The target is a DUF4258 domain-containing protein from Micrococcales, possibly a single domain of the full protein.

Target sequence: MPIEWTTSAGKHKVPREDVLYAIANATGSEELQGHPGETTTVYVGHPHGQTDRYIEVIVAVRPPATLTIFHAMPLTDLYRHLI

Starting antibody Fv, with the heavy and light chains each numbered sequentially: VH: QVQLTESGPGLVAPSQSLSITCTVSGFSLTRLIVHWVRQPPGKGLEWLVVIYLFGGAAYNSALKSRLSISKDNSKSQVFLKMNSLQTDDTAMYYCARRRPFDYWGQGTTLTVSS VL: DIELTQSPATLSVTPGDSVSLSCRASQSVSDYLHWYQQKSHESPRLLIKYATTLESGIPSRFSGSGSGTDFTLSINSVETEDFGMYFCQQAYGSTVTFGGGTKLEIK

Computed backbone of the complex, before any changes:
């Protein structure tokens, strides 16, 4: 599945490899309200295997095969329930 | 409405393997993580392992070489395996969800005895 | 690994007393410190999350305080249903650790 990255996904300077690791090893997720024809989800996970830090990542999936990452940053209080 | 239910063999001989199952309802394993915790009789709680949404895991470092965890999202089941059982593995085994653990199963007792 | 030391090991009180239970972490866990109650022959029950937040359905006589390494669970006017074991838990990193527990028993 191709992965697209918006400019906003890089705003907080989370390395792309850390974003992908956190999605793959996510501790929690929640569907968010998004655009029709897309499923928007926030994932919370560690940026790599040797840290106690968490990041939050928001992705949109547009069928049949587009995944767009548009938000990645250190975990905020808004999504800490997803740990 | 949220329930977790452990099931296992009850009695196992030393050196054998444990296989126990946590069956969940009221939530999806695609959205929330599940942990295993044990409690020897009259003793405290010992965290064992967590399985993440996409199958990764983190293990209690002292037990990592003997533990494995997997799940079947479509059956709402989480599976724990522990190898090389000894008598001090005798305990109540719980599954619990999230972080902190907001719902726990009732536990299943494992006795390791010759 | 992060160790949690609970004190005292046993606390004997009369119903109506107010009590405090201590949990000390070997390194900072920020506010990722949670408290559980376990009555005899029952599964643990979450009481306090993130050091200070009362879980839904838990009586207001329970409260939590602290951050970093030093944490306290307080019970204002202990009731007979409160006797049992109390465990703190850190969930700061990828692994989870429980304290050894404090037994709250009738004097």

All structures and binding effects described here are computed rather than measured, and they may be mistaken.

The first variant changes Y to S at light position 92, in CDR-L3, and is predicted to be damaging relative to the starting design. The tyrosine rests against target D52, whereas with serine the antibody cannot be placed reliably on the target. Serine keeps a hydroxyl but gives up the ring and most of the reach, so this background may depend on the tyrosine's contact. The starting design remains the current lead.

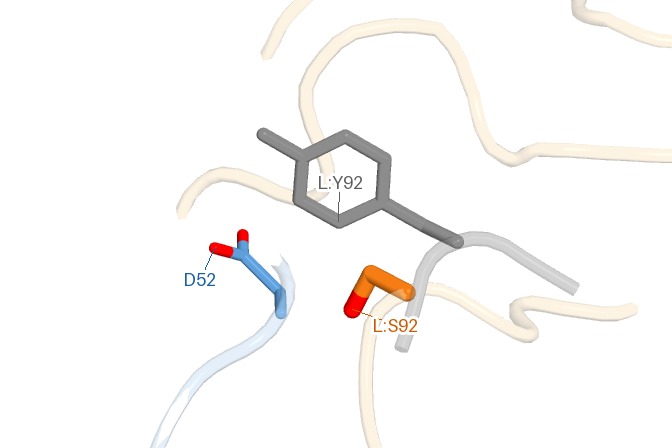
Y to S at light position 92 beside target D52, with the old side chain in gray, the new one in orange and target residues in blue. These views use one predicted model apiece and draw its polar contacts as dashes; the discussion ignores those that don't recur across predictions.

Changing R to T at heavy position 99, in CDR-H3, is also predicted to be damaging. The arginine lies against target I83, a nonpolar contact that suits the methylene groups of a long side chain. The threonine variant yields no dependable model of the complex. A short, branched residue probably cannot span the same distance, although the lost charge could matter too. The mutation is dropped.

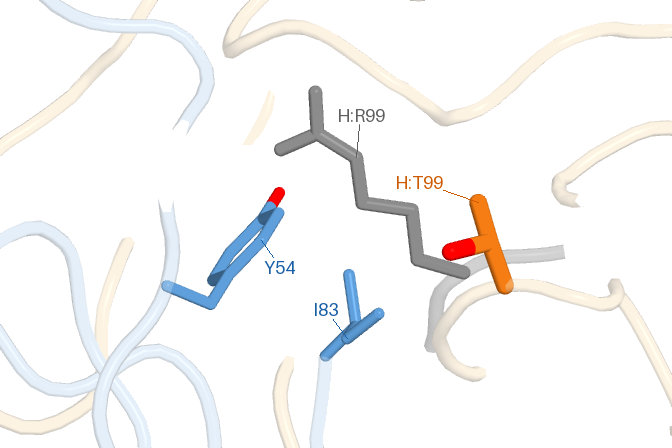
R to T at heavy position 99, shown with target Y54 and I83.

The mutation of Y to L at heavy position 52, in CDR-H2, is predicted to be advantageous. The tyrosine covers target N25, A26 and T27, where a helix gives way to a strand, while the leucine keeps only the contact with N25. A smaller footprint does not itself explain the gain. One possibility is that a compact aliphatic side chain lets the neighboring residues of the loop settle more easily against the target. This variant becomes the current lead.

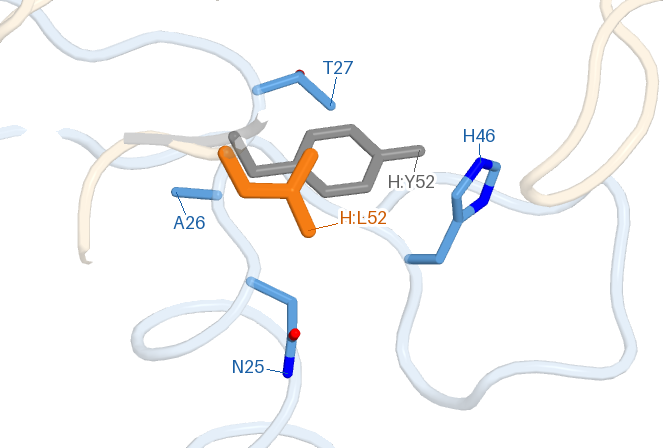
Y to L at heavy position 52, shown with target N25, A26, T27 and H46.

A variant combining F to Y at heavy position 54 with S to Q at light position 30 is predicted to be severely damaging. In the current lead, heavy F54 of CDR-H2 sits against target I23, A24 and Y43, and light S30 of CDR-L1 has no consistent partner. The variant has no reliable binding geometry. Adding a hydroxyl at a largely hydrophobic patch could cost desolvation or cause crowding, which makes heavy position 54 the likelier source, but neither mutation is tested alone. Both are discarded.

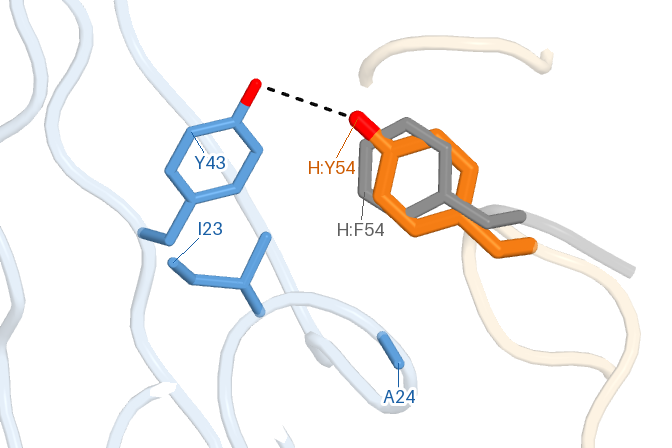
F to Y at heavy position 54, shown with target I23, A24 and Y43.

For G to S at light position 93, in CDR-L3, the predicted effect is damaging. Glycine and serine both only graze target H46, D52 and Y54, so the contacts do not account for the difference. Glycine permits backbone angles that other residues disfavor, and the loop may need that freedom. The current lead keeps G93.

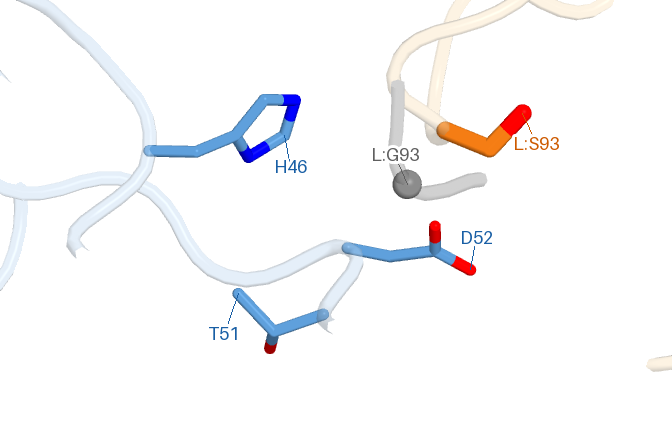
G to S at light position 93, shown with target H46, T51 and D52.

Replacing L with F at heavy position 52 is predicted to be strongly damaging. The leucine contacts target N25, and with phenylalanine no convincing complex emerges. Leucine thus outperforms both aromatic residues tried here, which suggests that a rigid ring fits this site less well. Ring size cannot be the whole explanation, because the starting tyrosine does support a modeled complex. L52 stays.

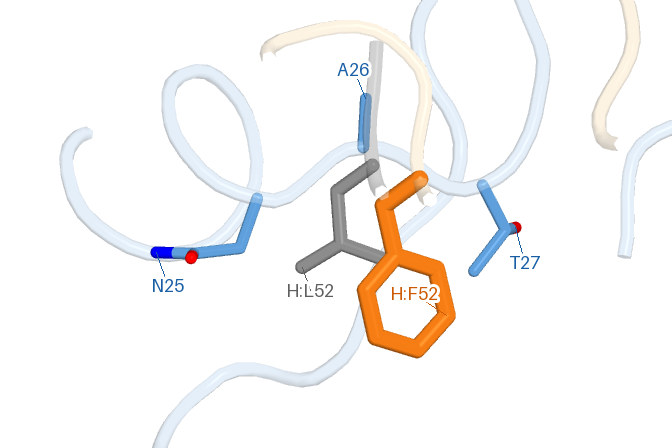
L to F at heavy position 52, shown with target N25, A26 and T27.

Two CDR-H1 mutations, T to V at heavy position 30 and R to M at heavy position 31, are together predicted to be highly damaging. In the current lead, T30 lightly contacts target S29, and R31 forms a backbone-to-backbone hydrogen bond with the same strand residue. The placement of the variant is uncertain. The pair removes a hydroxyl and a positive charge next to target E30 and E31, so a less polar loop may be a poor match for this acidic stretch. The separate contributions are unknown, and neither mutation is kept.

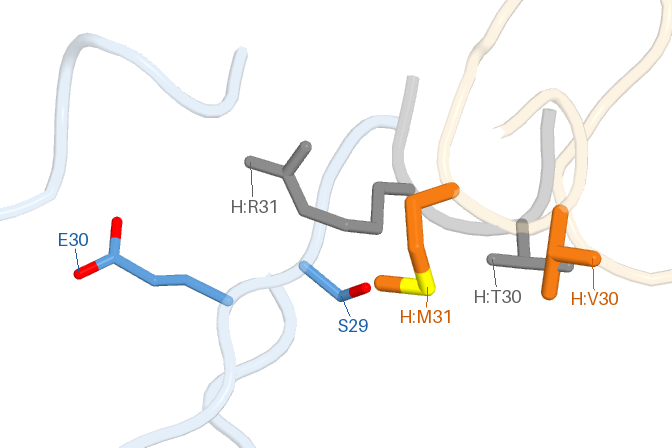
T to V at heavy position 30 and R to M at heavy position 31 near target S29 and E30, with the variant overlaid on the earlier design's pose.

The pairing of R to K at heavy position 99 with Y to S at light position 92 is predicted to be strongly advantageous. In the current lead, heavy R99 hydrogen bonds to target Y54 and lies against I83, while light Y92 both hydrogen bonds to and rests against target D52. Afterward, heavy K99 only brushes I83, and light S92 sits loosely near H46, D52 and Y54. Elsewhere, heavy R31 gains a close contact with target S29.

The mutated residues lose direct contacts, so the benefit may come from smaller side chains allowing the whole antibody to seat differently. Lysine, unlike threonine, also preserves the charge and much of the length of arginine. Serine alone is unfavorable in the starting background, but lysine is never tested alone and heavy position 52 has changed as well, so the credit cannot be assigned to either mutation. Both are carried forward in the new current lead.

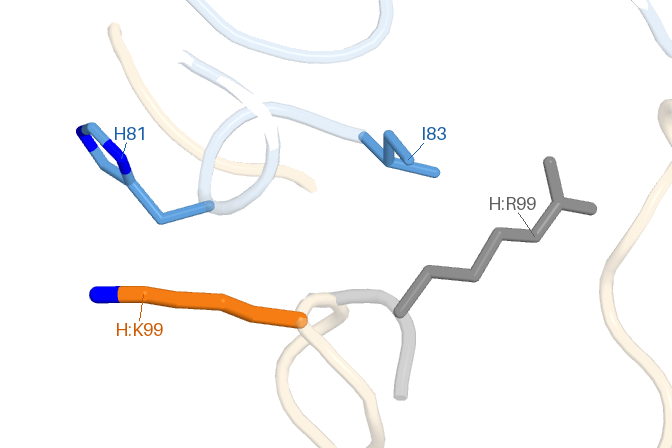
R to K at heavy position 99 near target H81 and I83, with the old binder overlaid on the new pose.

A variant with L to V at heavy position 53 and S to Y at light position 92 is predicted to be very damaging. Heavy L53, in CDR-H2, forms a backbone-to-backbone hydrogen bond with target A26 and lies across A26, T27, G28, S29 and Y43. Valine retains the hydrogen bond and the contacts from A26 to G28 but no longer reaches S29 or Y43. The restored light Y92 again leans on target D52. The shorter reach of valine is a plausible cause, though the returning tyrosine may undo part of the preceding gain. The current lead is unchanged.

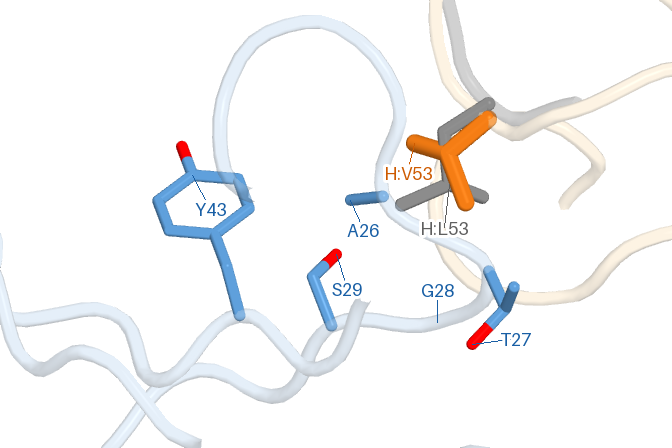
L to V at heavy position 53, shown with target A26, T27, G28, S29 and Y43.

On its own, L to Y at heavy position 53 is likewise predicted to be severely damaging. The leucine's backbone bond to target A26 and its fit against the strand and Y43 give way to a complex too uncertain to interpret. A larger, rigid phenol may push the two backbones apart. Taken with the valine variant, this suggests a site closely matched to the size and shape of leucine, which is retained.

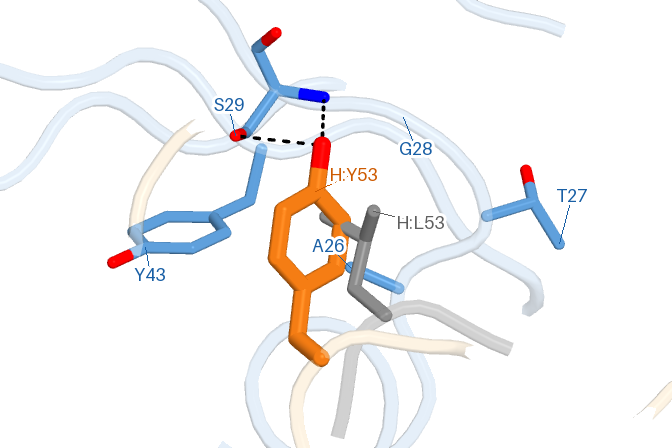
L to Y at heavy position 53, shown with target A26, T27, G28, S29 and Y43.

A damaging effect is predicted for S to D at light position 92. Where serine sits lightly near target H46, D52 and Y54, aspartate presses against D52 and brings like charges together. Light G93 gains a backbone hydrogen bond to target Y54, but light Y32 loses its contact with that ring and heavy R31 loses its close fit against target S29. Repulsion between the carboxylates probably shifts the antibody enough to affect both chains. The mutation is not adopted.

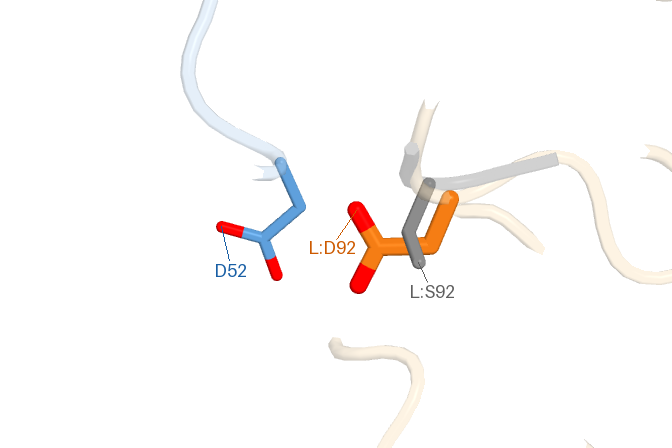
S to D at light position 92, shown with target D52.

The change of Y to N at light position 50, in CDR-L2, is predicted to be highly damaging. The tyrosine lies against target R80, in a helix near the C terminus, and hydrogen bonds to its backbone. Asparagine still makes a hydrogen bond to R80 but loses the packing. An aromatic ring offers a broad face to an arginine side chain, and a small amide apparently cannot substitute for it. The current lead keeps Y50.

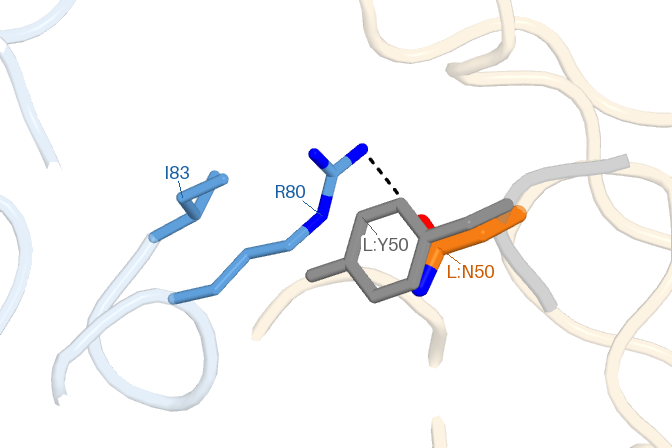
Y to N at light position 50, shown with target R80 and I83.

Combining R to K at heavy position 31 with L to H at heavy position 32 gives a variant predicted to be strongly damaging. In the current lead, R31 rests against target S29 and hydrogen bonds to its backbone through both main chain and side chain, while L32 is in slight contact with target T27, H81 and L82. No trustworthy arrangement is found for the variant. Lysine keeps the charge but lacks the hydrogen-bonding geometry of a guanidinium group, and histidine adds a polar ring where leucine may support the loop. Either could be responsible, and both are rejected.

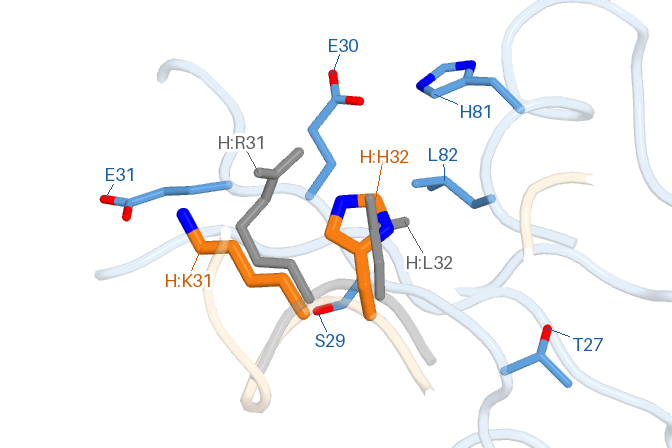
R to K at heavy position 31 and L to H at heavy position 32, shown with target T27, S29, E30, E31, H81 and L82.

Exchanging R for K at heavy position 98, in CDR-H3, is predicted to be advantageous. The arginine of the current lead only skims target I83, whereas the lysine settles against H81. The charge is conserved, so the gain probably reflects a slimmer side chain fitting better beside the target's C-terminal helix. This variant becomes the current lead.

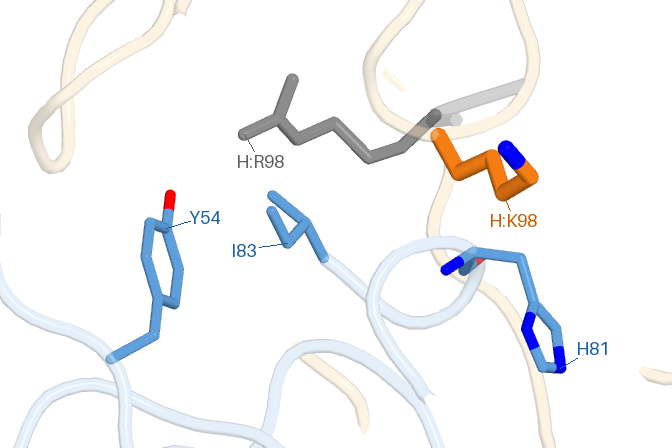
R to K at heavy position 98, shown with target Y54, H81 and I83.

A variant carrying R to L at heavy position 31 and S to N at light position 92 is predicted to be severely damaging. Heavy L31 keeps the backbone pairing with target S29 and adds a contact with E31, placing a nonpolar group against a carboxylate. Light N92 grazes only target D52, where serine also approaches H46 and Y54. In addition, heavy T30 loses its backbone hydrogen bond to target S29, and heavy L53 pulls away from T27 and S29. These losses suggest a loosened hold on the strand, although the two mutations cannot be separated. Neither is retained.

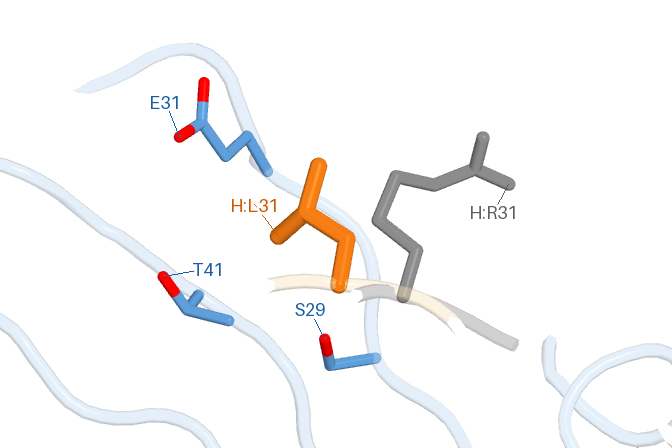
R to L at heavy position 31, shown with target S29, E31 and T41.

The best design overall carries Y to L at heavy position 52, R to K at heavy positions 98 and 99, and Y to S at light position 92. Together these mutations are predicted to be strongly advantageous over the starting design, and the interface is modeled with confidence.

Final design: VH: QVQLTESGPGLVAPSQSLSITCTVSGFSLTRLIVHWVRQPPGKGLEWLVVILLFGGAAYNSALKSRLSISKDNSKSQVFLKMNSLQTDDTAMYYCARKKPFDYWGQGTTLTVSS VL: DIELTQSPATLSVTPGDSVSLSCRASQSVSDYLHWYQQKSHESPRLLIKYATTLESGIPSRFSGSGSGTDFTLSINSVETEDFGMYFCQQASGSTVTFGGGTKLEIK

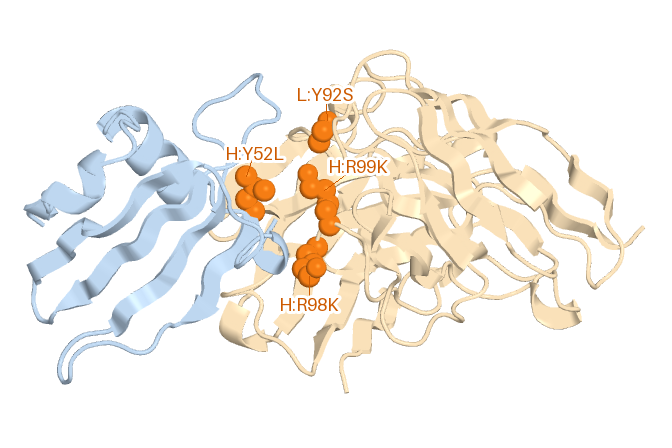
The whole final complex, with the target in pale blue, the binder in pale orange and side chains that differ from the start as orange spheres.

The predictions favor a binder that holds two regions of this target. At target I23 to S29, together with Y43, the heavy chain combines backbone hydrogen bonds with hydrophobic contact. Leucine is preferred at heavy 52 beside N25 and at heavy 53 along the strand, with F54 against I23, A24 and Y43, and I33 against T27. Heavy T30 and R31 bond to S29, and every variant replacing R31 fares much worse, though always alongside another mutation.

At the target's C-terminal end, the predictions favor aromatic and long, slender side chains. Light Y50 and Y32 contact R80, light D31 forms a salt bridge with it, and Y32 also reaches target Y54 and I83. Heavy K98 lies against H81, while heavy K99 contacts I83 and hydrogen bonds to target Y54. Near target D52, the preferred light residues are G93 and, in the company of heavy L52 and K99, the small, neutral S92. The predictions argue against aromatic rings at heavy 52 and 53, a short side chain at heavy 99, loss of the ring at light 50 and a negative charge facing D52. Less certainly, they also disfavor a shorter residue at heavy 53 and added polarity at heavy 54.